# Replacements in an antibody Fv against a HicB-like antitoxin

The target is a Bacillota protein containing a HicB-like antitoxin domain, and the sequence may cover only part of it.

Target sequence: MGKIFYPAVFHPEDDGGYSVDFPDLLGCVTEGDTLEEAMAMAEDALGIYLYTLKEDKEEASAPSSPADIKVGGRDFVTLIEYDEVAYLKRTDSHAVKKTLTIPAWMDVLAKEHNLNFSNVLQNAIRRELNLA

Starting Fv: VH: QVQLVQSGAEVKKPGASVKVSCRASGYILGYLAMSWVRQAPGQGLEWMGWIIPHNGNTDYSQKLQGRVTMTTDTSTNTVYMELRTLQSDDTAVYYCARGRGVLAKTAPGIILSVWGQGTTVTVSS VL: DVVMTQSPLSLPVTLGQPASISCRSSQSLLYRYGNQLLNWFQQGPGQSPRRLIYKASTRFSGVPDRFSGSGSGTDFTLKISRVEAEDVGVYYCMQNLQLPYTFGGGTKVEIK

A model of the two together, with the target as the first chain:
Amino acid sequence: MGKIFYPAVFHPEDDGGYSVDFPDLLGCVTEGDTLEEAMAMAEDALGIYLYTLKEDKEEASAPSSPADIKVGGRDFVTLIEYDEVAYLKRTDSHAVKKTLTIPAWMDVLAKEHNLNFSNVLQNAIRRELNLA
Amino acid sequence: QVQLVQSGAEVKKPGASVKVSCRASGYILGYLAMSWVRQAPGQGLEWMGWIIPHNGNTDYSQKLQGRVTMTTDTSTNTVYMELRTLQSDDTAVYYCARGRGVLAKTAPGIILSVWGQGTTVTVSS
Amino acid sequence: DVVMTQSPLSLPVTLGQPASISCRSSQSLLYRYGNQLLNWFQQGPGQSPRRLIYKASTRFSGVPDRFSGSGSGTDFTLKISRVEAEDVGVYYCMQNLQLPYTFGGGTKVEIK
Repeated sequence: MGKIFYPAVFHPEDDGGYSVDFPDLLGCVTEGDTLEEAMAMAEDALGIYLYTLKEDKEEASAPSSPADIKVGGRDFVTLIEYDEVAYLKRTDSHAVKKTLTIPAWMDVLAKEHNLNFSNVLQNAIRRELNLA
Repeated sequence: QVQLVQSGAEVKKPGASVKVSCRASGYILGYLAMSWVRQAPGQGLEWMGWIIPHNGNTDYSQKLQGRVTMTTDTSTNTVYMELRTLQSDDTAVYYCARGRGVLAKTAPGIILSVWGQGTTVTVSS
Repeated sequence: DVVMTQSPLSLPVTLGQPASISCRSSQSLLYRYGNQLLNWFQQGPGQSPRRLIYKASTRFSGVPDRFSGSGSGTDFTLKISRVEAEDVGVYYCMQNLQLPYTFGGGTKVEIK
């Protein structure tokens, strides 16, 4: 599970804000009153768009090279990161119940040592997926 | 697995109102606009407007301004469309359709990717 | 409002033969990055509309490759290379360049 970067075009507005669109992703647009806000909003829009496509079982267009995107005036291109793991941590942190089975001897030992099964499982998942 | 399930058929008299529900499953209502499209018997499709559930922003077709209201109920993951002051030419099947795309104030390119089954509204005297 | 005009209104077709549907807009549907904001839907008898094509020529997932879209600016075409029985119904083009989104009047495809 890696990081994906899409080029976004920032269009400076007369009031000091920015509108943002993604050349490869039709309908993925946002805006911000400052550069920092526009960057944050672009990250969120990209995340919503790509995760929605995944849930809809659709494939996103491959990202273009920023070098291939021609802009005029005061517009500029920058790369916006999509990291699915970071997106899920930020937007979908609620706990879910999982029903699992383990060998009885593991259960006995885990209870004798007062292990928190939820914490142990979460740490094991982090280790298996190389997550922070 | 994304599905839009609409409320059942309605029969109304002229001058009444109708409120049609569209319950989303397989995703949580948020930034994706929900459009409403209607189809009179034997006629084509007419876009009525949309709502963005996240902030409640709406845009209605000028033909229906003043008679239509769209709302959301996040606790039931449901969008509503209410049409007031019904006339006989409001007899139609009403569809909800979820967009693909994240909106700013103006949003060319929103794709109507998921459709509900439709709700028949009959207006007769 | 952008006026969408379809032709023909009725298209009887022999099974296995090609079908072609025309859609014309009252203004260019060209948007940023070469995108043509034209969509095609199919509505079978008694059914809700089914998505077929967006951006004039891009098929939605699950749409058979016998459906193809083409065109640019104001003139667009949907083609079915070999009509099958399940393809009967009314086909609509729709522009999504500006609000209100508007549909063509429909083309009824039926087997003769």

Structures and binding changes alike come from computer prediction, not the lab. Numbering is sequential along each chain. Binder residues are marked VH or VL, and unmarked ones are the target's.

The starting design lays CDR-H3 across a target helix and a neighbouring strand. VH V102 rests against A45, I48 and Y49, while VH Y31 and VH L32 meet I48 and T52. VH R98 pairs with D56, and VH R100 and VL R51 with E58. CDR-L1 reaches H11, D21, P23 and L26. This design is the first running best.

## Candidate 1

Problem: Claim: the VH G109L variant and the running best are predicted to bind about equally. True or false?

Solution: False; the variant is predicted to bind worse. This CDR-H3 glycine only grazes L26 and G27, and with leucine the model finds no reliable placement. The loop may need glycine's small size or backbone freedom.

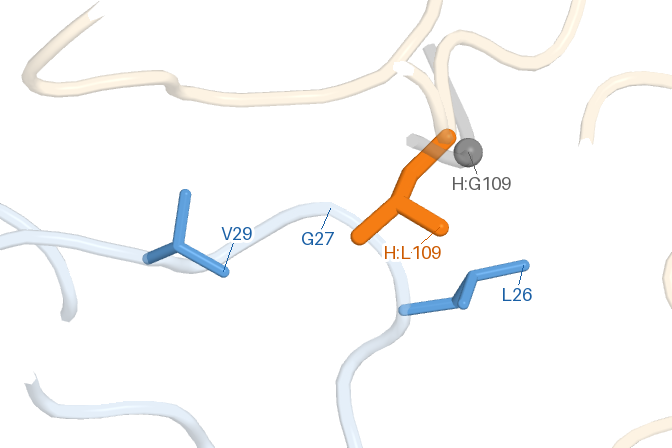
VH G109L near L26, G27 and V29, with the old side chain gray, the new one orange and target residues blue. Each close-up shows one of several predicted models, with close polar atoms joined by dashes; the description keeps to bonds found in a majority of the models.

## Candidate 2

Problem: Say we engineer VL Y33F into the binder. Predicted gain, loss, or no real change in binding?

Solution: Loss. The CDR-L1 tyrosine lies against D21 and P23 and hydrogen-bonds to D21. Phenylalanine keeps the ring but lacks the hydroxyl, and the binding mode becomes uncertain, suggesting that the hydrogen bond matters.

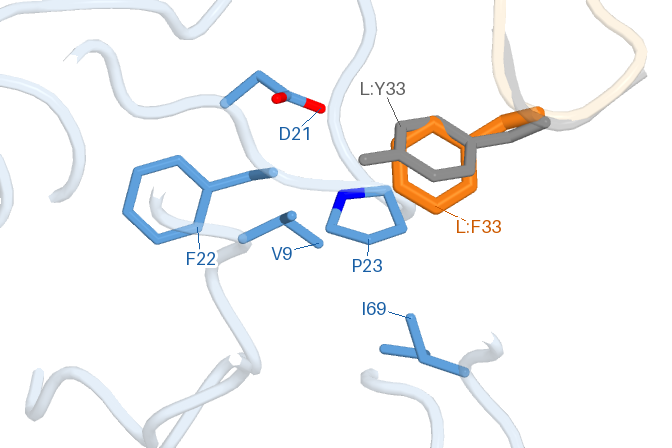
VL Y33F laid onto the earlier pose, near V9, D21 and P23.

## Candidate 3

Problem: Characterise the predicted effect of VL Y33L on binding.

Solution: Unfavourable: binding is expected to suffer. Leucine offers neither a flat ring for P23 nor a donor for D21, and no dependable pose emerges. Hydrophobic bulk alone seems insufficient.

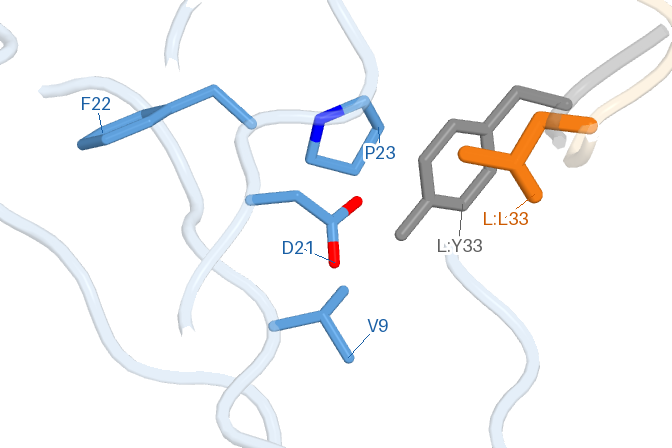
VL Y33L laid onto the earlier pose, near V9, D21 and P23.

## Candidate 4

Problem: What is the predicted binding outcome of VH V102L?

Solution: An improvement, and this candidate becomes the running best. In CDR-H3, valine makes backbone hydrogen bonds with G27 and V29 and touches A45, I48 and Y49. Leucine keeps G27, A45 and I48 but loses the other contacts, so these changes do not explain the gain. Its longer side chain may fit the hydrophobic helix face more snugly.

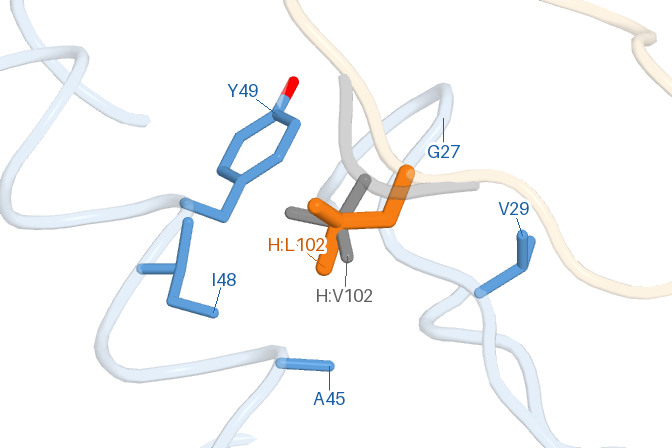
VH V102L among G27, V29, A45, I48 and Y49.

## Candidate 5

Problem: Claim: VH M34I leaves predicted binding about equal to that of the running best. True or false?

Solution: True, about equal. Neither side chain at this CDR-H1 position makes lasting contact with the target. Elsewhere, VL S61 settles against E58, while VH A104 and VH K105 leave T30 and E31. The running best stays.

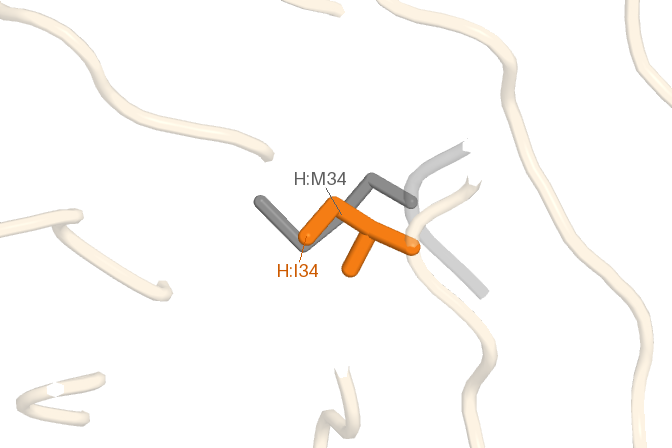
VH M34I, with no target residue close enough to draw.

## Candidate 6

Problem: Say we introduce VH I111R. Does the model predict gain, loss, or no real change?

Solution: A large loss. The CDR-H3 isoleucine only brushes L26, yet with arginine the complex cannot be placed with confidence. A long, charged side chain probably suits these nonpolar surroundings poorly, or disturbs the loop's shape.

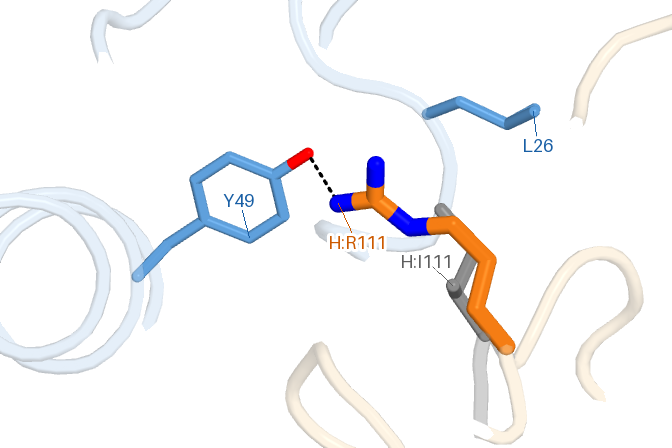
VH I111R near L26 and Y49.

## Candidate 7

Problem: How does VL Y33M affect predicted binding?

Solution: Very unfavourably. Methionine is flexible but cannot reproduce tyrosine's hydrogen bond to D21, and again the pose is uncertain. Phenylalanine, leucine and methionine all lack the hydroxyl, which points to it as the likely requirement.

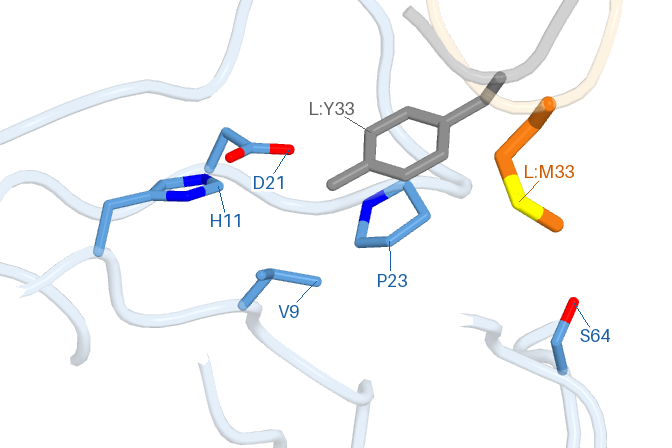
VL Y33M near V9, H11, D21 and P23.

## Candidate 8

Problem: What binding outcome is expected from VH L102N?

Solution: A large reduction. Asparagine retains the backbone bond with G27 and adds a hydrogen bond to the V29 backbone, but gives up leucine's packing against A45 and I48. VL Y31 also leaves L26. With valine and leucine both faring better, the inference is that this site needs nonpolar contact more than another hydrogen bond.

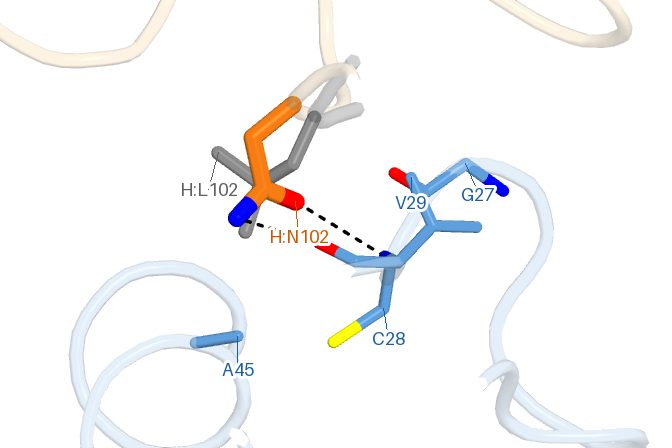
VH L102N near G27, V29 and A45, with the old binder laid onto the new pose.

## Candidate 9

Problem: Claim: the VH R100L variant and the running best bind about equally in the model. True or false?

Solution: False; the variant is predicted to bind better and becomes the running best. Before this replacement, the CDR-H3 arginine lies against Y49 and L53, no longer showing its initial salt bridge with E58. Leucine keeps both helix contacts and adds T52, plausibly covering this surface without the cost of burying a charge. Meanwhile E58 gains packing from VL F60 and a hydrogen bond from VL S61.

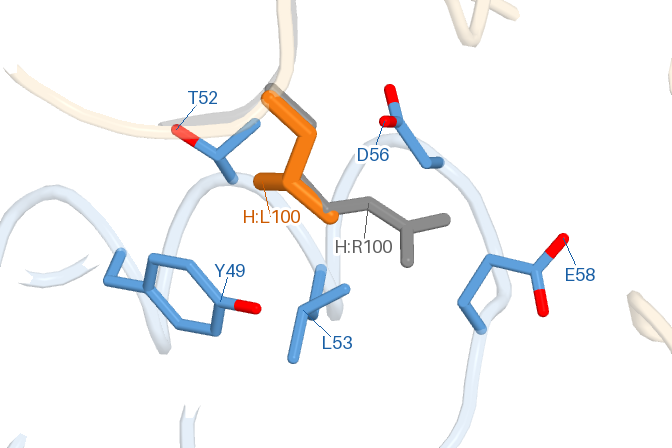
VH R100L beside Y49, T52, L53, D56 and E58.

## Candidate 10

Problem: Say we make the replacement VH L103P. Predicted gain, loss, or no real change?

Solution: No real change. This CDR-H3 leucine makes only glancing contact with V29, and proline has no persistent contact. VH A104 also leaves T30. Those contacts appear to contribute little, and the replacement is not kept.

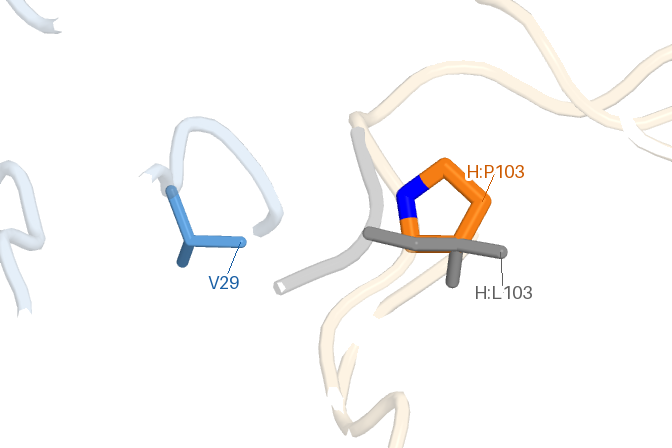
VH L103P beside V29.

## Candidate 11

Problem: Characterise the effect of VH N55S on modelled binding.

Solution: Neutral: predicted binding is essentially unaltered. Neither polar residue at this CDR-H2 position engages the target steadily, so there is presumably little to gain or lose. The running best stays.

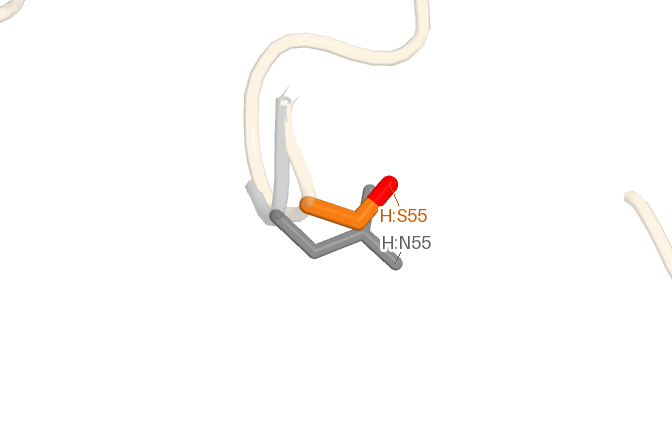
VH N55S, with no target residue within drawing range.

## Candidate 12

Problem: What is the predicted binding outcome of VL T58D?

Solution: No meaningful shift. Threonine and aspartate both stay clear of the target at this CDR-L2 position. The added charge is tolerated, although VL S61 loses a hydrogen bond to the target's E58. The replacement is set aside.

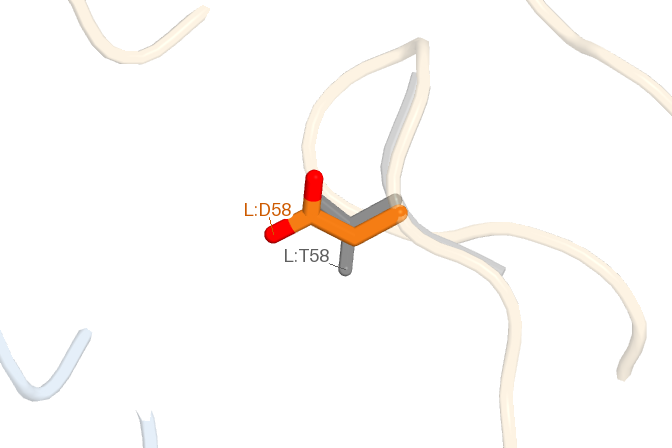
VL T58D, with no target residue near enough to show.

## Candidate 13

Problem: Claim: the VL S61V variant is expected to bind about as well as the running best. True or false?

Solution: True. In CDR-L2, serine hydrogen-bonds to E58 through both backbone and side chain. Valine preserves the backbone bond and exchanges the other for packing against E58 and E59. The trade appears even, and serine remains.

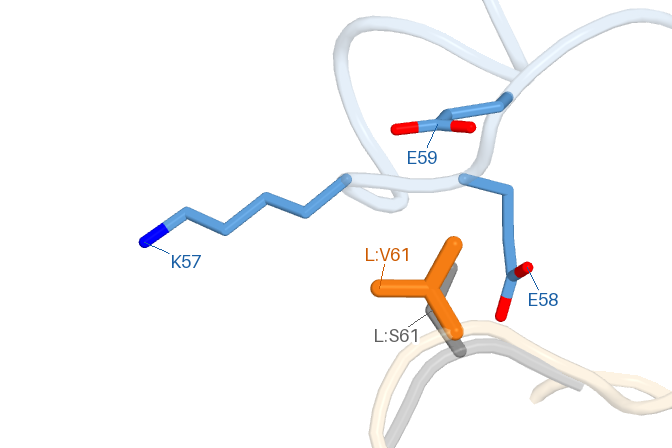
VL S61V beside K57, E58 and E59.

## Candidate 14

Problem: Say we build in VH S113D. Is a gain, a loss, or no real change predicted?

Solution: A large loss. The CDR-H3 serine sits just within reach of D56, and aspartate leaves the model without a trustworthy pose. Repulsion between the carboxylates is a likely cause.

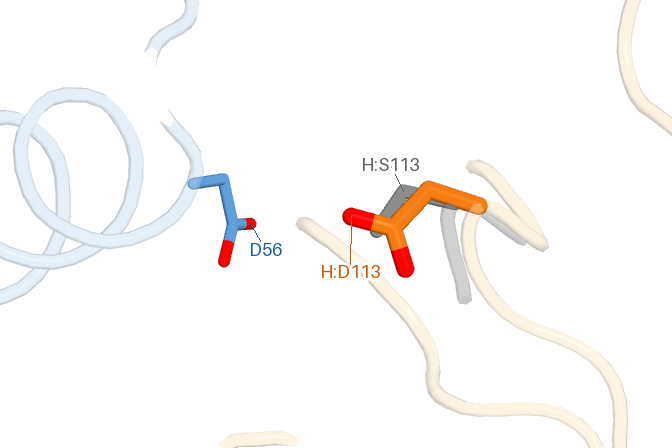
VH S113D near D56.

## Candidate 15

Problem: Characterise the predicted effect of VH S113R on binding.

Solution: Unfavourable. Where serine hardly meets D56, arginine packs against and forms salt bridges with both D56 and E58. However, VH L102 loses I48, VL F60 leaves E58, and VL S61 loses a hydrogen bond to E58. The bulky newcomer seems to displace more than it supplies. Since either charge fares worse, a small neutral residue probably fits best.

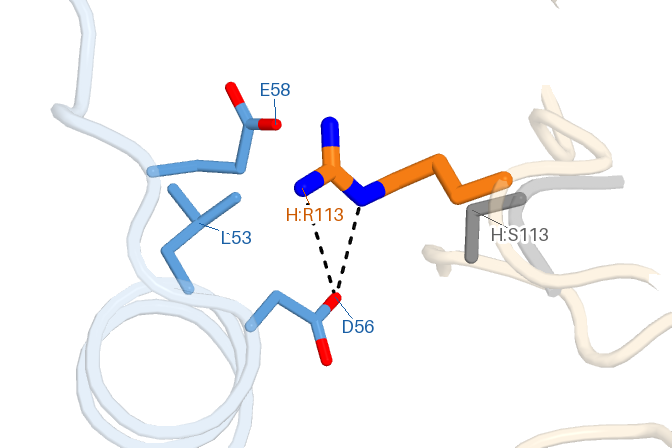
VH S113R near L53, D56 and E58.

## Candidate 16

Problem: What does VH G101T do to predicted binding?

Solution: It reduces it sharply. This CDR-H3 glycine skims G27 and Y49, whereas threonine skims G27 and V29. Elsewhere, VH I111 gains L26 and VL S61 packs against E58, but VH V2 leaves E55, VH A104 leaves T30, and VH K105 loses a salt bridge with E13. Such scattered changes suggest that a branched residue between VH L100 and VH L102 shifts the loop.

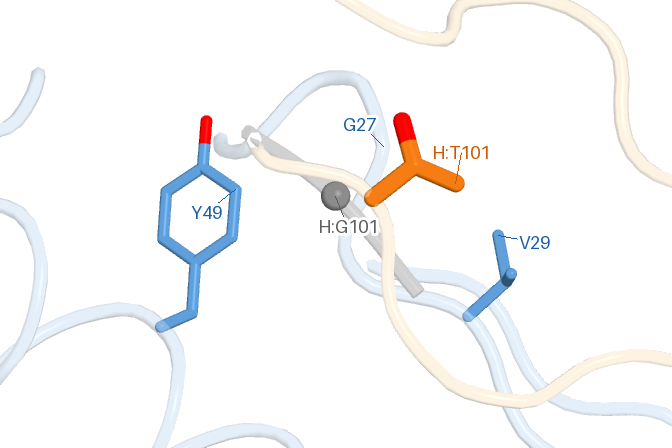
VH G101T near G27, V29 and Y49.

## Candidate 17

Problem: Claim: the VH R98Q variant and the running best are predicted to bind about equally. True or false?

Solution: False; the variant is predicted to bind far worse. At the base of CDR-H3, arginine's salt bridge with D56 becomes a neutral hydrogen bond. VL S61 gains a bond to the K57 backbone, while VH V2 and VH A104 leave E55 and V29. The charge pairing appears to be an anchor that glutamine cannot match.

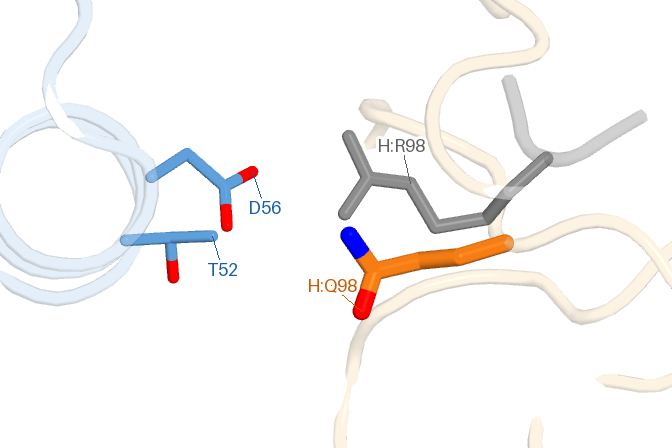
VH R98Q near T52 and D56.

## What the target wants

The overall best is candidate 9, which carries VH V102L and VH R100L. It is predicted to bind far better than the starting design, with moderate confidence in the modelled interface.

Final Fv: VH: QVQLVQSGAEVKKPGASVKVSCRASGYILGYLAMSWVRQAPGQGLEWMGWIIPHNGNTDYSQKLQGRVTMTTDTSTNTVYMELRTLQSDDTAVYYCARGLGLLAKTAPGIILSVWGQGTTVTVSS VL: DVVMTQSPLSLPVTLGQPASISCRSSQSLLYRYGNQLLNWFQQGPGQSPRRLIYKASTRFSGVPDRFSGSGSGTDFTLKISRVEAEDVGVYYCMQNLQLPYTFGGGTKVEIK

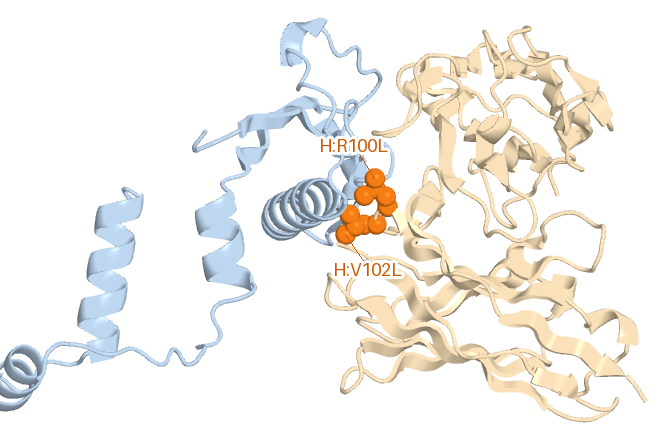
The final complex, with the target pale blue, the binder pale orange and side chains that differ from the start as orange spheres.

The predictions favour nonpolar side chains along the target helix: VH L102 against A45, I48 and Y49, and VH L100 against Y49, T52 and L53. Around them, they favour specific partners for the acidic residues: arginine at VH 98 for D56, and tyrosine at VL 33 for D21.

Other modelled contacts go untested by replacement. These include the salt bridges from VL R32 to D21, VL R51 to E58 and VH K105 to E13, and the packing of VL L37 and VL K55 against L26.

Within CDR-H3, the predictions favour keeping glycine at VH 101 and VH 109, isoleucine at VH 111 and serine at VH 113, although these hardly touch the target. The replacements tried at VH 34, VH 55, VH 103, VL 58 and VL 61 make little difference. The predictions argue against enlarging the glycines, putting a polar residue at VH 102, adding charge at VH 111 or VH 113, and removing the VL Y33 hydroxyl or the VH R98 charge.